Researcher: The target is a four helix bundle protein from Mesorhizobium: MWFLLTSIKLAFPKMEQYALADQLRRSSKGICANLAEGFAKQTHSKPEFARFISMAMGSCSEVETWISYAFDLGYISQTQHDDWLRSYAHIYGMLINLREKLK
The starting design is an antibody Fv: VH: QVQLVQSGAEVKKPGSSVKVSCKASGGSFSNYAISWVRQAPGQGLEWMGGINPMYGTTNYAQKFQGRVTITADESTSTAYMELSSLRSEDTAVYYCARELSEDYYLVYGVWGQGTTVTVSS VL: QSVLTQPPSVSEAPRQRVTISCSGSSSKINPLTVNWYQQLPGKAPKLLIYYPYLRPSGVSDRFSGSKSGTSASLAISGLQSEDEADYYCAALDDSDDTLVFGGGTQLTVL

The two are predicted to dock like this:
Amino acid sequence: MWFLLTSIKLAFPKMEQYALADQLRRSSKGICANLAEGFAKQTHSKPEFARFISMAMGSCSEVETWISYAFDLGYISQTQHDDWLRSYAHIYGMLINLREKLK
Amino acid sequence: QVQLVQSGAEVKKPGSSVKVSCKASGGSFSNYAISWVRQAPGQGLEWMGGINPMYGTTNYAQKFQGRVTITADESTSTAYMELSSLRSEDTAVYYCARELSEDYYLVYGVWGQGTTVTVSS
Amino acid sequence: QSVLTQPPSVSEAPRQRVTISCSGSSSKINPLTVNWYQQLPGKAPKLLIYYPYLRPSGVSDRFSGSKSGTSASLAISGLQSEDEADYYCAALDDSDDTLVFGGGTQLTVL
């Protein structure tokens, strides 16, 4: 997931590459950080784990937004846009399912 | 390849109850949510609720809360939907549906053939 | 409380492209949870698209999904007479994790 987005830097003009690529990396890392912290707490508080999953879902939504901006600005191809959106759609769906199992 | 086979058509009087069955064959049952969706004549699809057979947990649409009971029997791979206090507006085709994958909540990849329930005096 | 709004009907000529919109009227409907179902006359629904970009195996790549803002869309390219059906979007209501269907769109291929 985050690995797929680390190559965005190569597709952008240098100045915009730093700004947009940095936002994509931060949002991708936010998914992992929230899951790791929520997982560390799961044996003590299922509602707290579910809250971190909801925060990870927010990070997925941010990634989707930045992928759309990168495509609209012409920095990524239609193929890259579709592949990246599909990857994060899978992750988003699995996060919803995990949160539902925690109630 | 999973198939969902539903019980046959029912004619019911107002005020009575109906219980529709949905038997899964050719695939896994317990890890997949089973849900019920109805469609009145000439109308759209309406989600009623669902059950996770492994845990027995249910979730119902607010409109049907208190009237619908969804259950599952893992030993027979069968889910049931019971709707009580029937009215003429409950005349519809009732579908059961199973999740496409155990990884995706309420995404229905497999559907039963439908059961027609007619409520008339 | 949430409502998914679809146009009641759309039409387009064979081999052309049509889009069907799905709009939530509540802040609790997230278009990232939108699924699309096709219902042929007298048949059970069939899953076409989910979350709203994914296509299950066995579904033609003539069907695609997209999202813009609070709205999701189903696109059908290369229209065929067999595509005449009702099309429903569905999405999660985040307030109670229940599913809501749109009102349906009748597609006619002229």
């Amino acid at each position: 997931m985050w690995f797929l987005l680390t190559s965005i830097k190569l597709a952008f003009p240098k100045m915009e590459q730093y700004a947009l690529a940095d936002q994509l990396r931060r949002s991708s890392k936010g998914i992992c950080a929230n899951l790791a912290e929520g997982f560390a707490k799961q044996t003590h508080s299922k509602p707290e784990f579910a809250r971190f999953i909801s925060m990870a879902m927010g990070s997925c939504s941010e990634v989707e937004t930045w992928i759309s901006y990168a495509f609209d600005l012409g920095y990524i191809s239609q193929t890259q846009h579709d592949d990246w959106l599909r990857s994060y759609a899978h992750i988003y769906g699995m996060l919803i399912n995990l949160r539902e199992k925690l109630k | 390849q999973v198939q969902l086979v539903q019980s046959g058509a029912e004619v019911k009087k107002p005020g009575s109850s109906v219980k529709v069955s949905c038997k899964a064959s050719g695939g896994s049952f317990s890890n997949y949510a089973i849900s019920w969706v109805r469609q009145a004549p000439g109308q759209g699809l309406e989600w009623m609720g669902g059950i996770n057979p492994m845990y027995g947990t249910t979730n119902y649409a607010q409109k049907f809360q208190g009237r619908v009971t969804i259950t599952a029997d893992e030993s027979t791979s069968t889910a049931y939907m019971e709707l009580s206090s029937l009215r003429s507006e409950d005349t519809a085709v009732y579908y059961c549906a199973r999740e496409l994958s155990e990884d995706y909540y309420l995404v229905y990849g497999v559907w039963g053939q439908g059961t027609t329930v007619t409520v008339s005096s | 409380q949430s409502v998914l709004t679809q146009p009641p009907s759309v039409s387009e000529a064979p081999r052309q492209r049509v889009t069907i919109s799905c709009s939530g009227s509540s802040s609790k409907i997230n278009p990232l949870t939108v699924n699309w179902y096709q219902q042929l006359p007298g048949k059970a629904p069939k899953l076409l698209i989910y979350y709203p970009y994914l296509r299950p195996s066995g579904v033609s790549d003539r069907f695609s999904g997209s999202k813009s803002g609070t709205s999701a869309s189903l696109a059908i390219s290369g229209l065929q007479s067999e595509d005449e059906a009702d099309y429903y979007c569905a999405a999660l209501d985040d307030s109670d994790d229940t599913l809501v269907f749109g009102g349906g769109t009748q597609l006619t291929v002229l």
How does it sit?

Modeller: Mostly against helices. Numbering each chain sequentially, VH Y104 and Y105 in CDR-H3 cover the target from H90 to E100. VL CDR-L1 meets target S61, E64 and Y92, CDR-L2 lies along L85 to G93, and CDR-L3 reaches I96 and R99. All structures and outcomes here are computed, with no experimental backing.

Researcher: What is the predicted consequence of VH Y104N with VL T33V?

Modeller: Greatly reduced binding, with no reliable pose. VH Y104 hydrogen-bonds to target H90 and rests against G93 and M94, while VL T33 only grazes target Y92 and I96. Losing the ring may matter, but the paired changes cannot be separated.

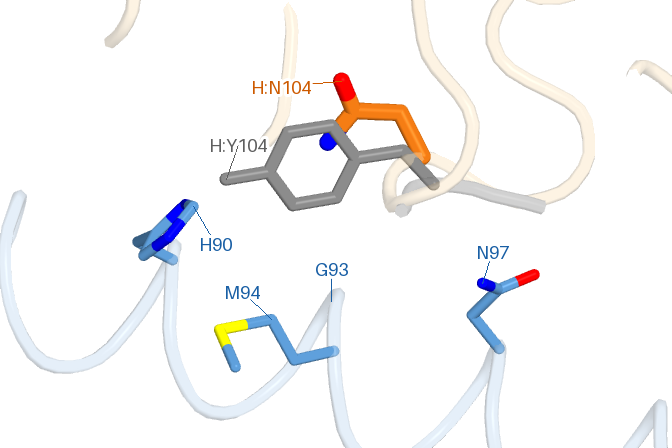
VH Y104N, old side chain gray and new orange, with target H90, G93, M94 and N97 in blue. In every panel, a dashed line is a polar contact in that particular model; the description keeps to bonds found in a majority of the models.

Researcher: Is complex formation favoured or disfavoured by VL L32H?

Modeller: Favoured in the prediction, making this the incumbent. Leucine lies against target S61, E64 and Y92. Histidine keeps the Y92 contact and hydrogen-bonds to the other two, which probably suits this polar patch better.

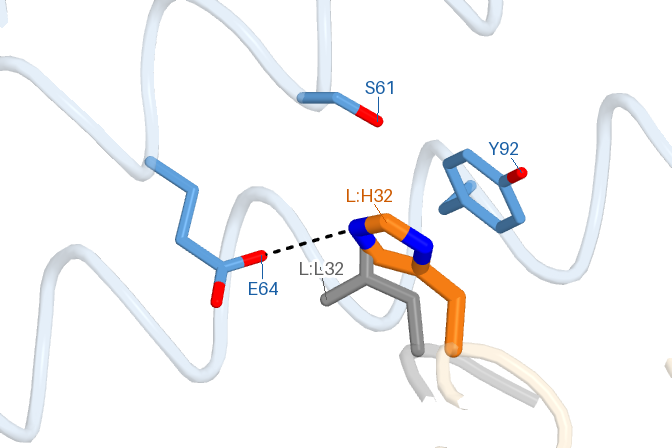
VL L32H with target S61, E64 and Y92.

Researcher: Will VL D97T let the binder engage more strongly?

Modeller: Yes, as modelled, and it is kept. Aspartate forms salt bridges with target R99 and K103 but sits near acidic E100. Threonine hydrogen-bonds to K103, while VL D96 takes over the R99 bridge and touches target I96. Relieving repulsion plausibly helps, although VH Y105 loses a hydrogen bond to E100.

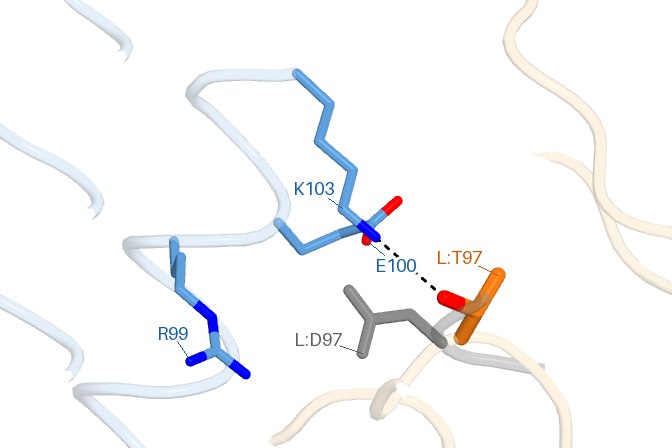
VL D97T with target R99, E100 and K103.

Researcher: Is the variant with VL Y53F and L54M stronger than the incumbent?

Modeller: No, it is predicted to be far weaker and cannot be placed reliably. VL Y53 hydrogen-bonds to target E64 and touches L85, while VL L54 contacts target R86, A89 and H90. Phenylalanine lacks the hydroxyl and methionine is more flexible than leucine; either could be responsible.

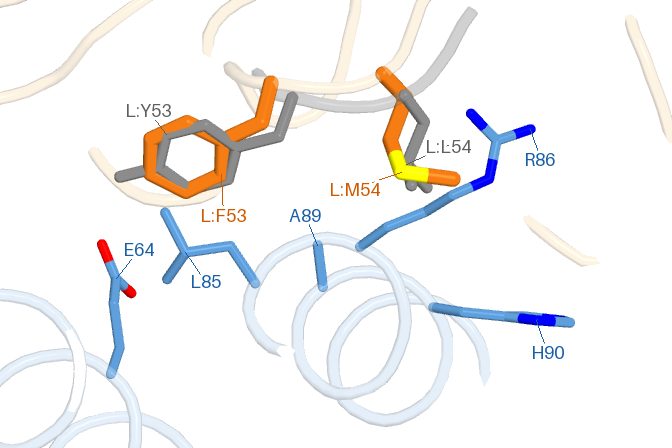
VL Y53F and L54M with target E64, L85, R86, A89 and H90.

Researcher: How does VL L54D affect binding?

Modeller: Predicted binding falls sharply, and no dependable pose emerges. Although target R86 offers a positive charge, leucine's nonpolar contact with it, A89 and H90 seems hard to replace with a short carboxylate that prefers water.

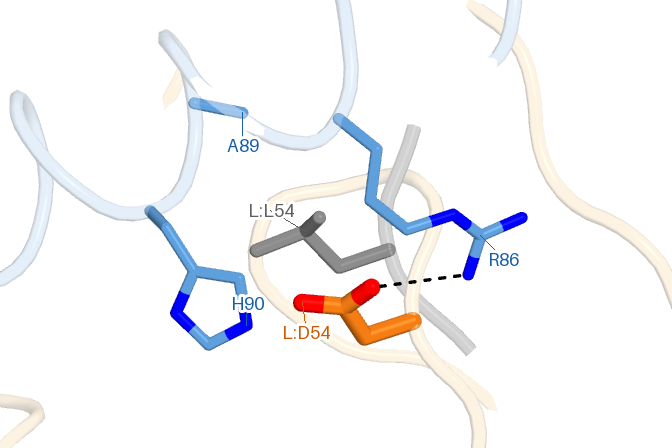
VL L54D with target R86, A89 and H90.

Researcher: Does VH Y105D favour or disfavour the complex?

Modeller: It strongly disfavours the modelled complex. Tyrosine spans target I96, N97 and E100; aspartate rests only on N97 and puts negative charge near E100. VH Y104 also loses target M94. Lost packing and repulsion probably outweigh a new backbone hydrogen bond between VH D103 and target N97.

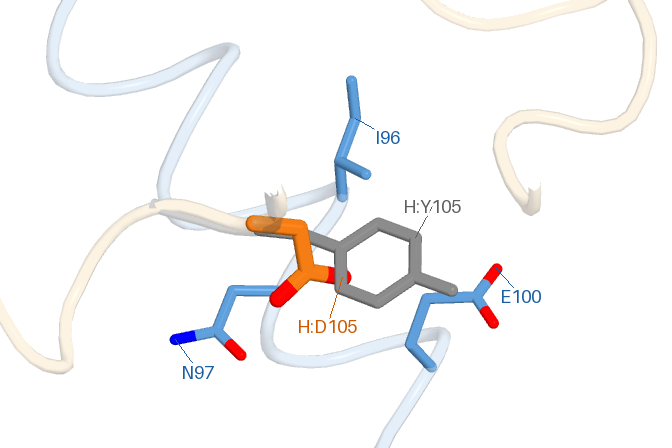
VH Y105D with target I96, N97 and E100.

Researcher: Will VH D103N strengthen engagement?

Modeller: No, predicted strength is about the same, so the incumbent stays. Both side chains lean on target M94, suggesting that the charge matters little here.

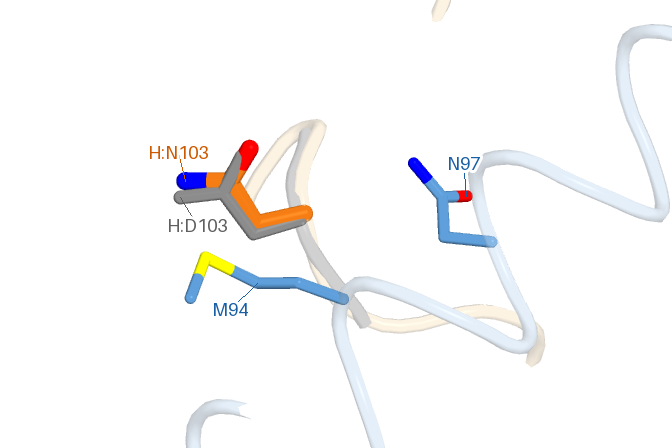
VH D103N with target M94 and N97.

Researcher: Is the VL T97L variant a stronger binder?

Modeller: No, it is expected to be much weaker. Leucine touches target E100 but gives up threonine's hydrogen bond to K103. VL D96 loses target I96 and R99, and VH Y104 loses target M94. A small, neutral polar residue appears to fit these charged surroundings better.

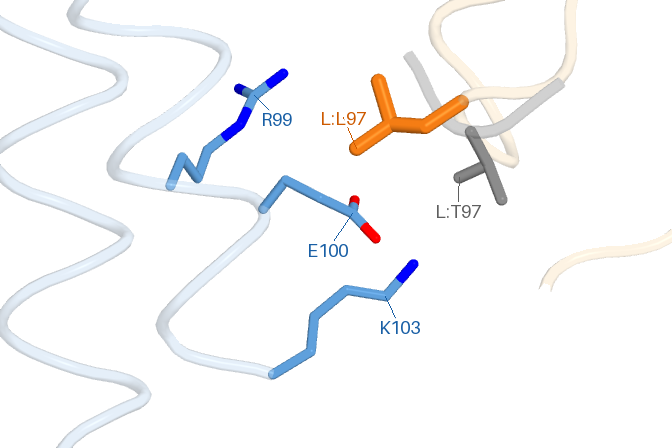
VL T97L with target R99, E100 and K103.

Researcher: What does VL N30S do to binding?

Modeller: It reduces predicted binding. Asparagine hydrogen-bonds to target Y92, whereas serine, perhaps too short, makes no lasting contact. VL Y51 and D96 both lose target I96, though VL S95 gains a backbone hydrogen bond with target K103.

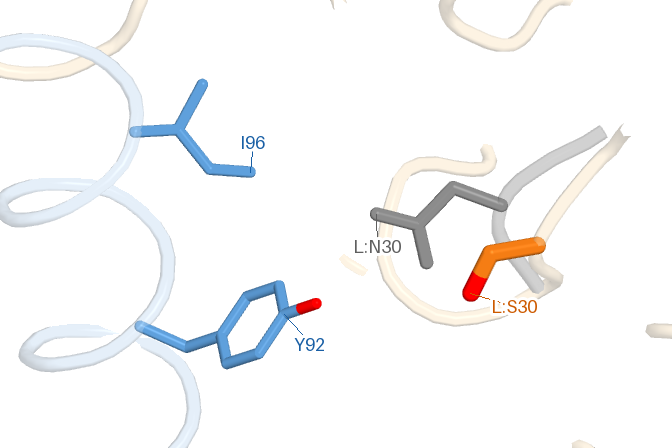
VL N30S with target Y92 and I96.

Researcher: Is complex formation favoured by VH Y105T with VL L54A?

Modeller: It is heavily disfavoured in the prediction, leaving no trustworthy pose. VH Y105 covers target I96, N97 and E100, and VL L54 covers target R86, A89 and H90. Shrinking both presumably removes packing, though each change's share is unknown.

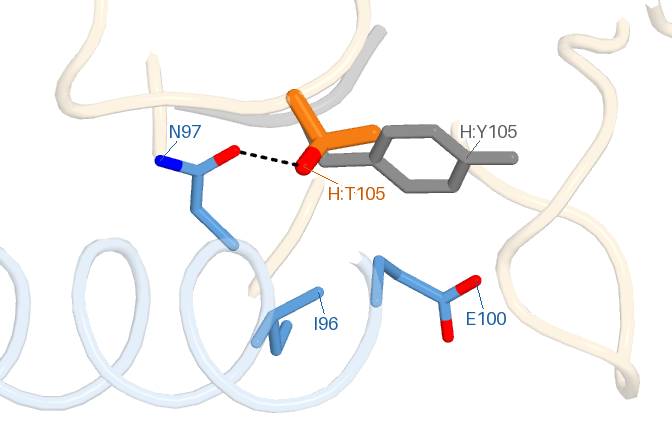
VH Y105T with target I96, N97 and E100.

Researcher: Will VH E102T make the binder hold more tightly?

Modeller: No, about as tightly in the model, so it is not kept. The backbone hydrogen bond with target N97 survives and another forms with K101. Contact through the backbone may explain why the side chain can change.

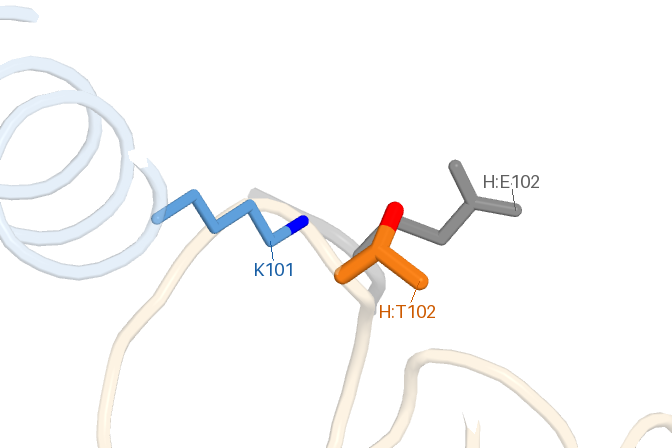
VH E102T with target K101.

Researcher: Is VH D103Y stronger than the incumbent?

Modeller: No, predicted binding is equivalent, and aspartate stays. It sits against target M94, whereas tyrosine merely brushes G93, M94 and N97, so the extra bulk apparently finds little to grip.

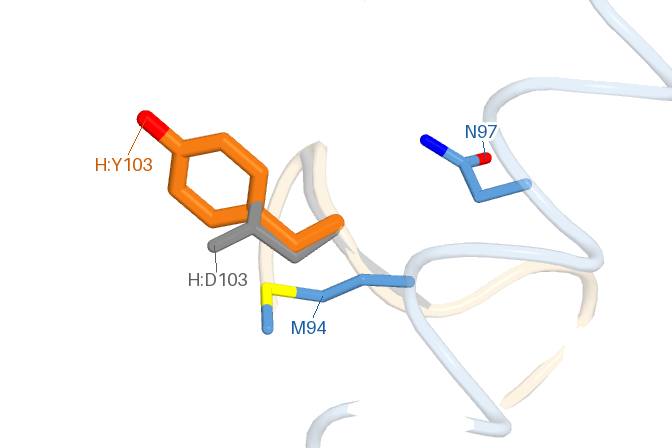
VH D103Y with target M94 and N97.

Researcher: Summarise the consequence of VH D103T with VL Y51W.

Modeller: Much reduced binding is predicted, without a credible pose. VH D103 contacts target M94, and VL Y51 fits against target Y92, G93 and I96. Since VH position 103 tolerates other changes, crowding by tryptophan is plausible, but neither change is isolated.

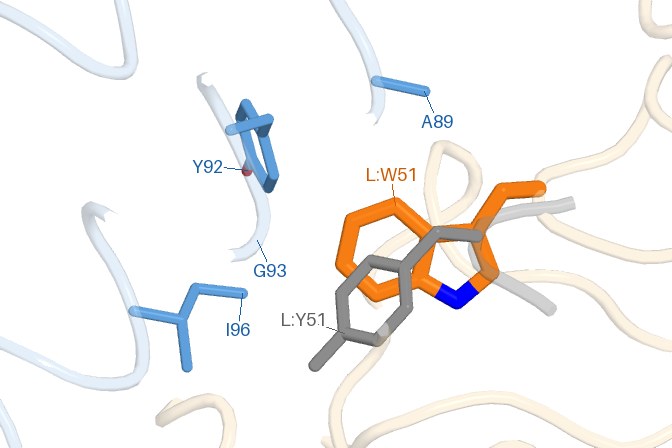
VL Y51W with target A89, Y92, G93 and I96.

Researcher: Does VL Y53K favour complex formation?

Modeller: It is computed to disfavour it strongly, and the placement becomes uncertain. Tyrosine hydrogen-bonds to target E64 and lies against both E64 and L85. Lysine could in principle pair with E64, but charge seems a poor substitute for the ring and hydroxyl.

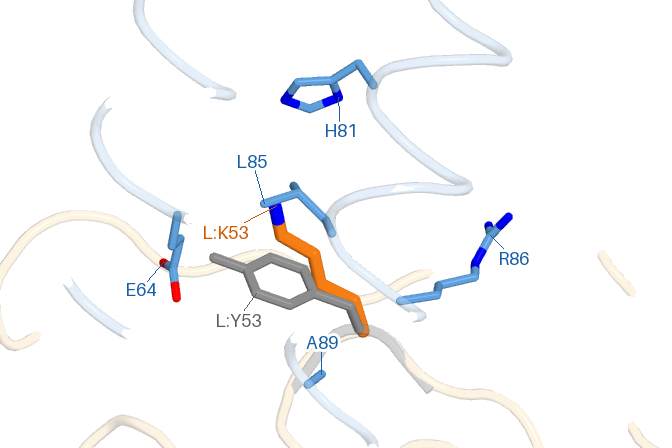
VL Y53K, laid onto the earlier design's pose, with target E64, H81, L85, R86 and A89.

Researcher: Will VH Y104L with VL H32K engage the target more strongly?

Modeller: Yes, according to the prediction, and this becomes the incumbent. Like histidine, VL K32 hydrogen-bonds to target S61 and touches Y92, but it meets E64 with a salt bridge. VH L104 rests on target A89 and H90, giving up tyrosine's H90 hydrogen bond and its G93 and M94 contacts.

The pose also shifts. VH Y55 reaches target N97, and VH T57 reaches target E100 and K101. Meanwhile VH E102 loses its bond to target N97, VH Y105 leaves target E100, and VL Y51 leaves target G93. The salt bridge may help, but neither change can take sole credit.

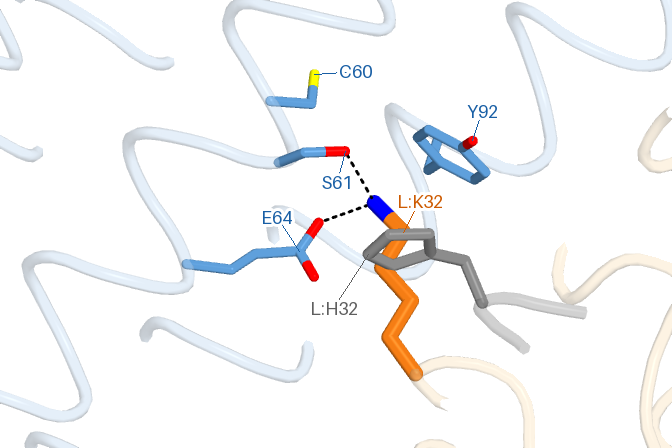
VL H32K with target C60, S61, E64 and Y92.

Researcher: Is the VH Y105H variant stronger than this incumbent?

Modeller: No, it is predicted to be weaker. Tyrosine contacts target I96 and N97, while histidine keeps only I96, and VL D96 loses a backbone hydrogen bond with target R99. The smaller ring probably covers too little of the helix.

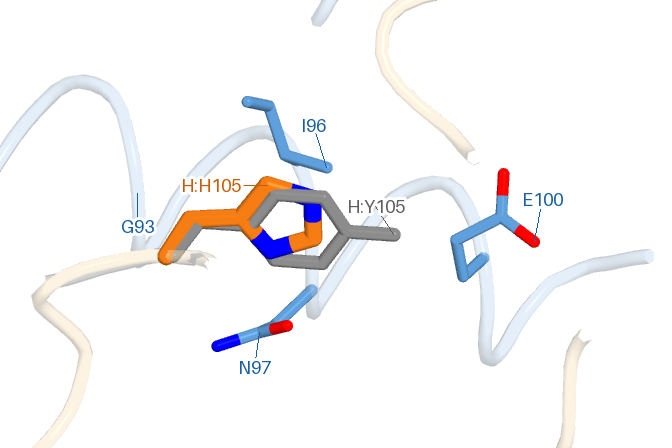
VH Y105H with target G93, I96, N97 and E100.

Researcher: What is the binding consequence of VH N59G?

Modeller: Predicted binding is essentially unaltered, so the incumbent stands. Asparagine only skims target E100 and glycine makes no stable contact, while VL T97 now touches E100. There seems little to lose here.

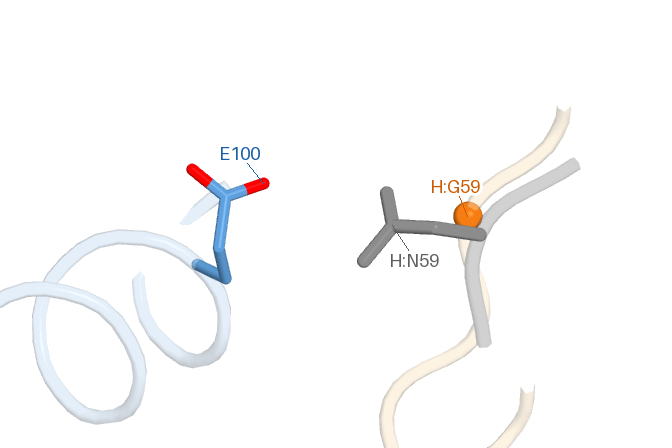
VH N59G with target E100.

Researcher: Which design is best overall?

Modeller: The one carrying VH Y104L, VL L32K and VL D97T. Its modelled interface is confident, and it is predicted to bind far better than the start: VH: QVQLVQSGAEVKKPGSSVKVSCKASGGSFSNYAISWVRQAPGQGLEWMGGINPMYGTTNYAQKFQGRVTITADESTSTAYMELSSLRSEDTAVYYCARELSEDLYLVYGVWGQGTTVTVSS VL: QSVLTQPPSVSEAPRQRVTISCSGSSSKINPKTVNWYQQLPGKAPKLLIYYPYLRPSGVSDRFSGSKSGTSASLAISGLQSEDEADYYCAALDDSDTTLVFGGGTQLTVL

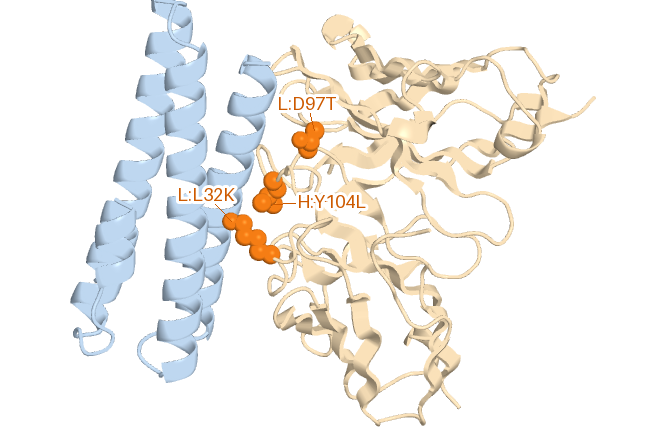
The final complex, target pale blue and binder pale orange, with side chains that differ from the start as orange spheres.

Researcher: What does this target want from a binder?

Modeller: The predictions favour a hydrogen-bond donor at VL 32 facing target S61 and E64: histidine, or lysine when accompanied by leucine at VH 104. At VL 97 they favour small, neutral threonine over aspartate or leucine, with neighbouring VL D96 engaging target R99.

They also favour keeping the side chains that cover the helical surface: VH Y105 over target I96 and N97, and VL Y53 and L54 around target L85 and R86. VL N30 is preferred to serine, and VL Y51 is worth retaining on less direct evidence. VH 59, 102 and 103 tolerate the single changes tried, without gain. Avoid shrinking VH Y105, putting charge at VL 53 or 54, or placing an acid beside target E100.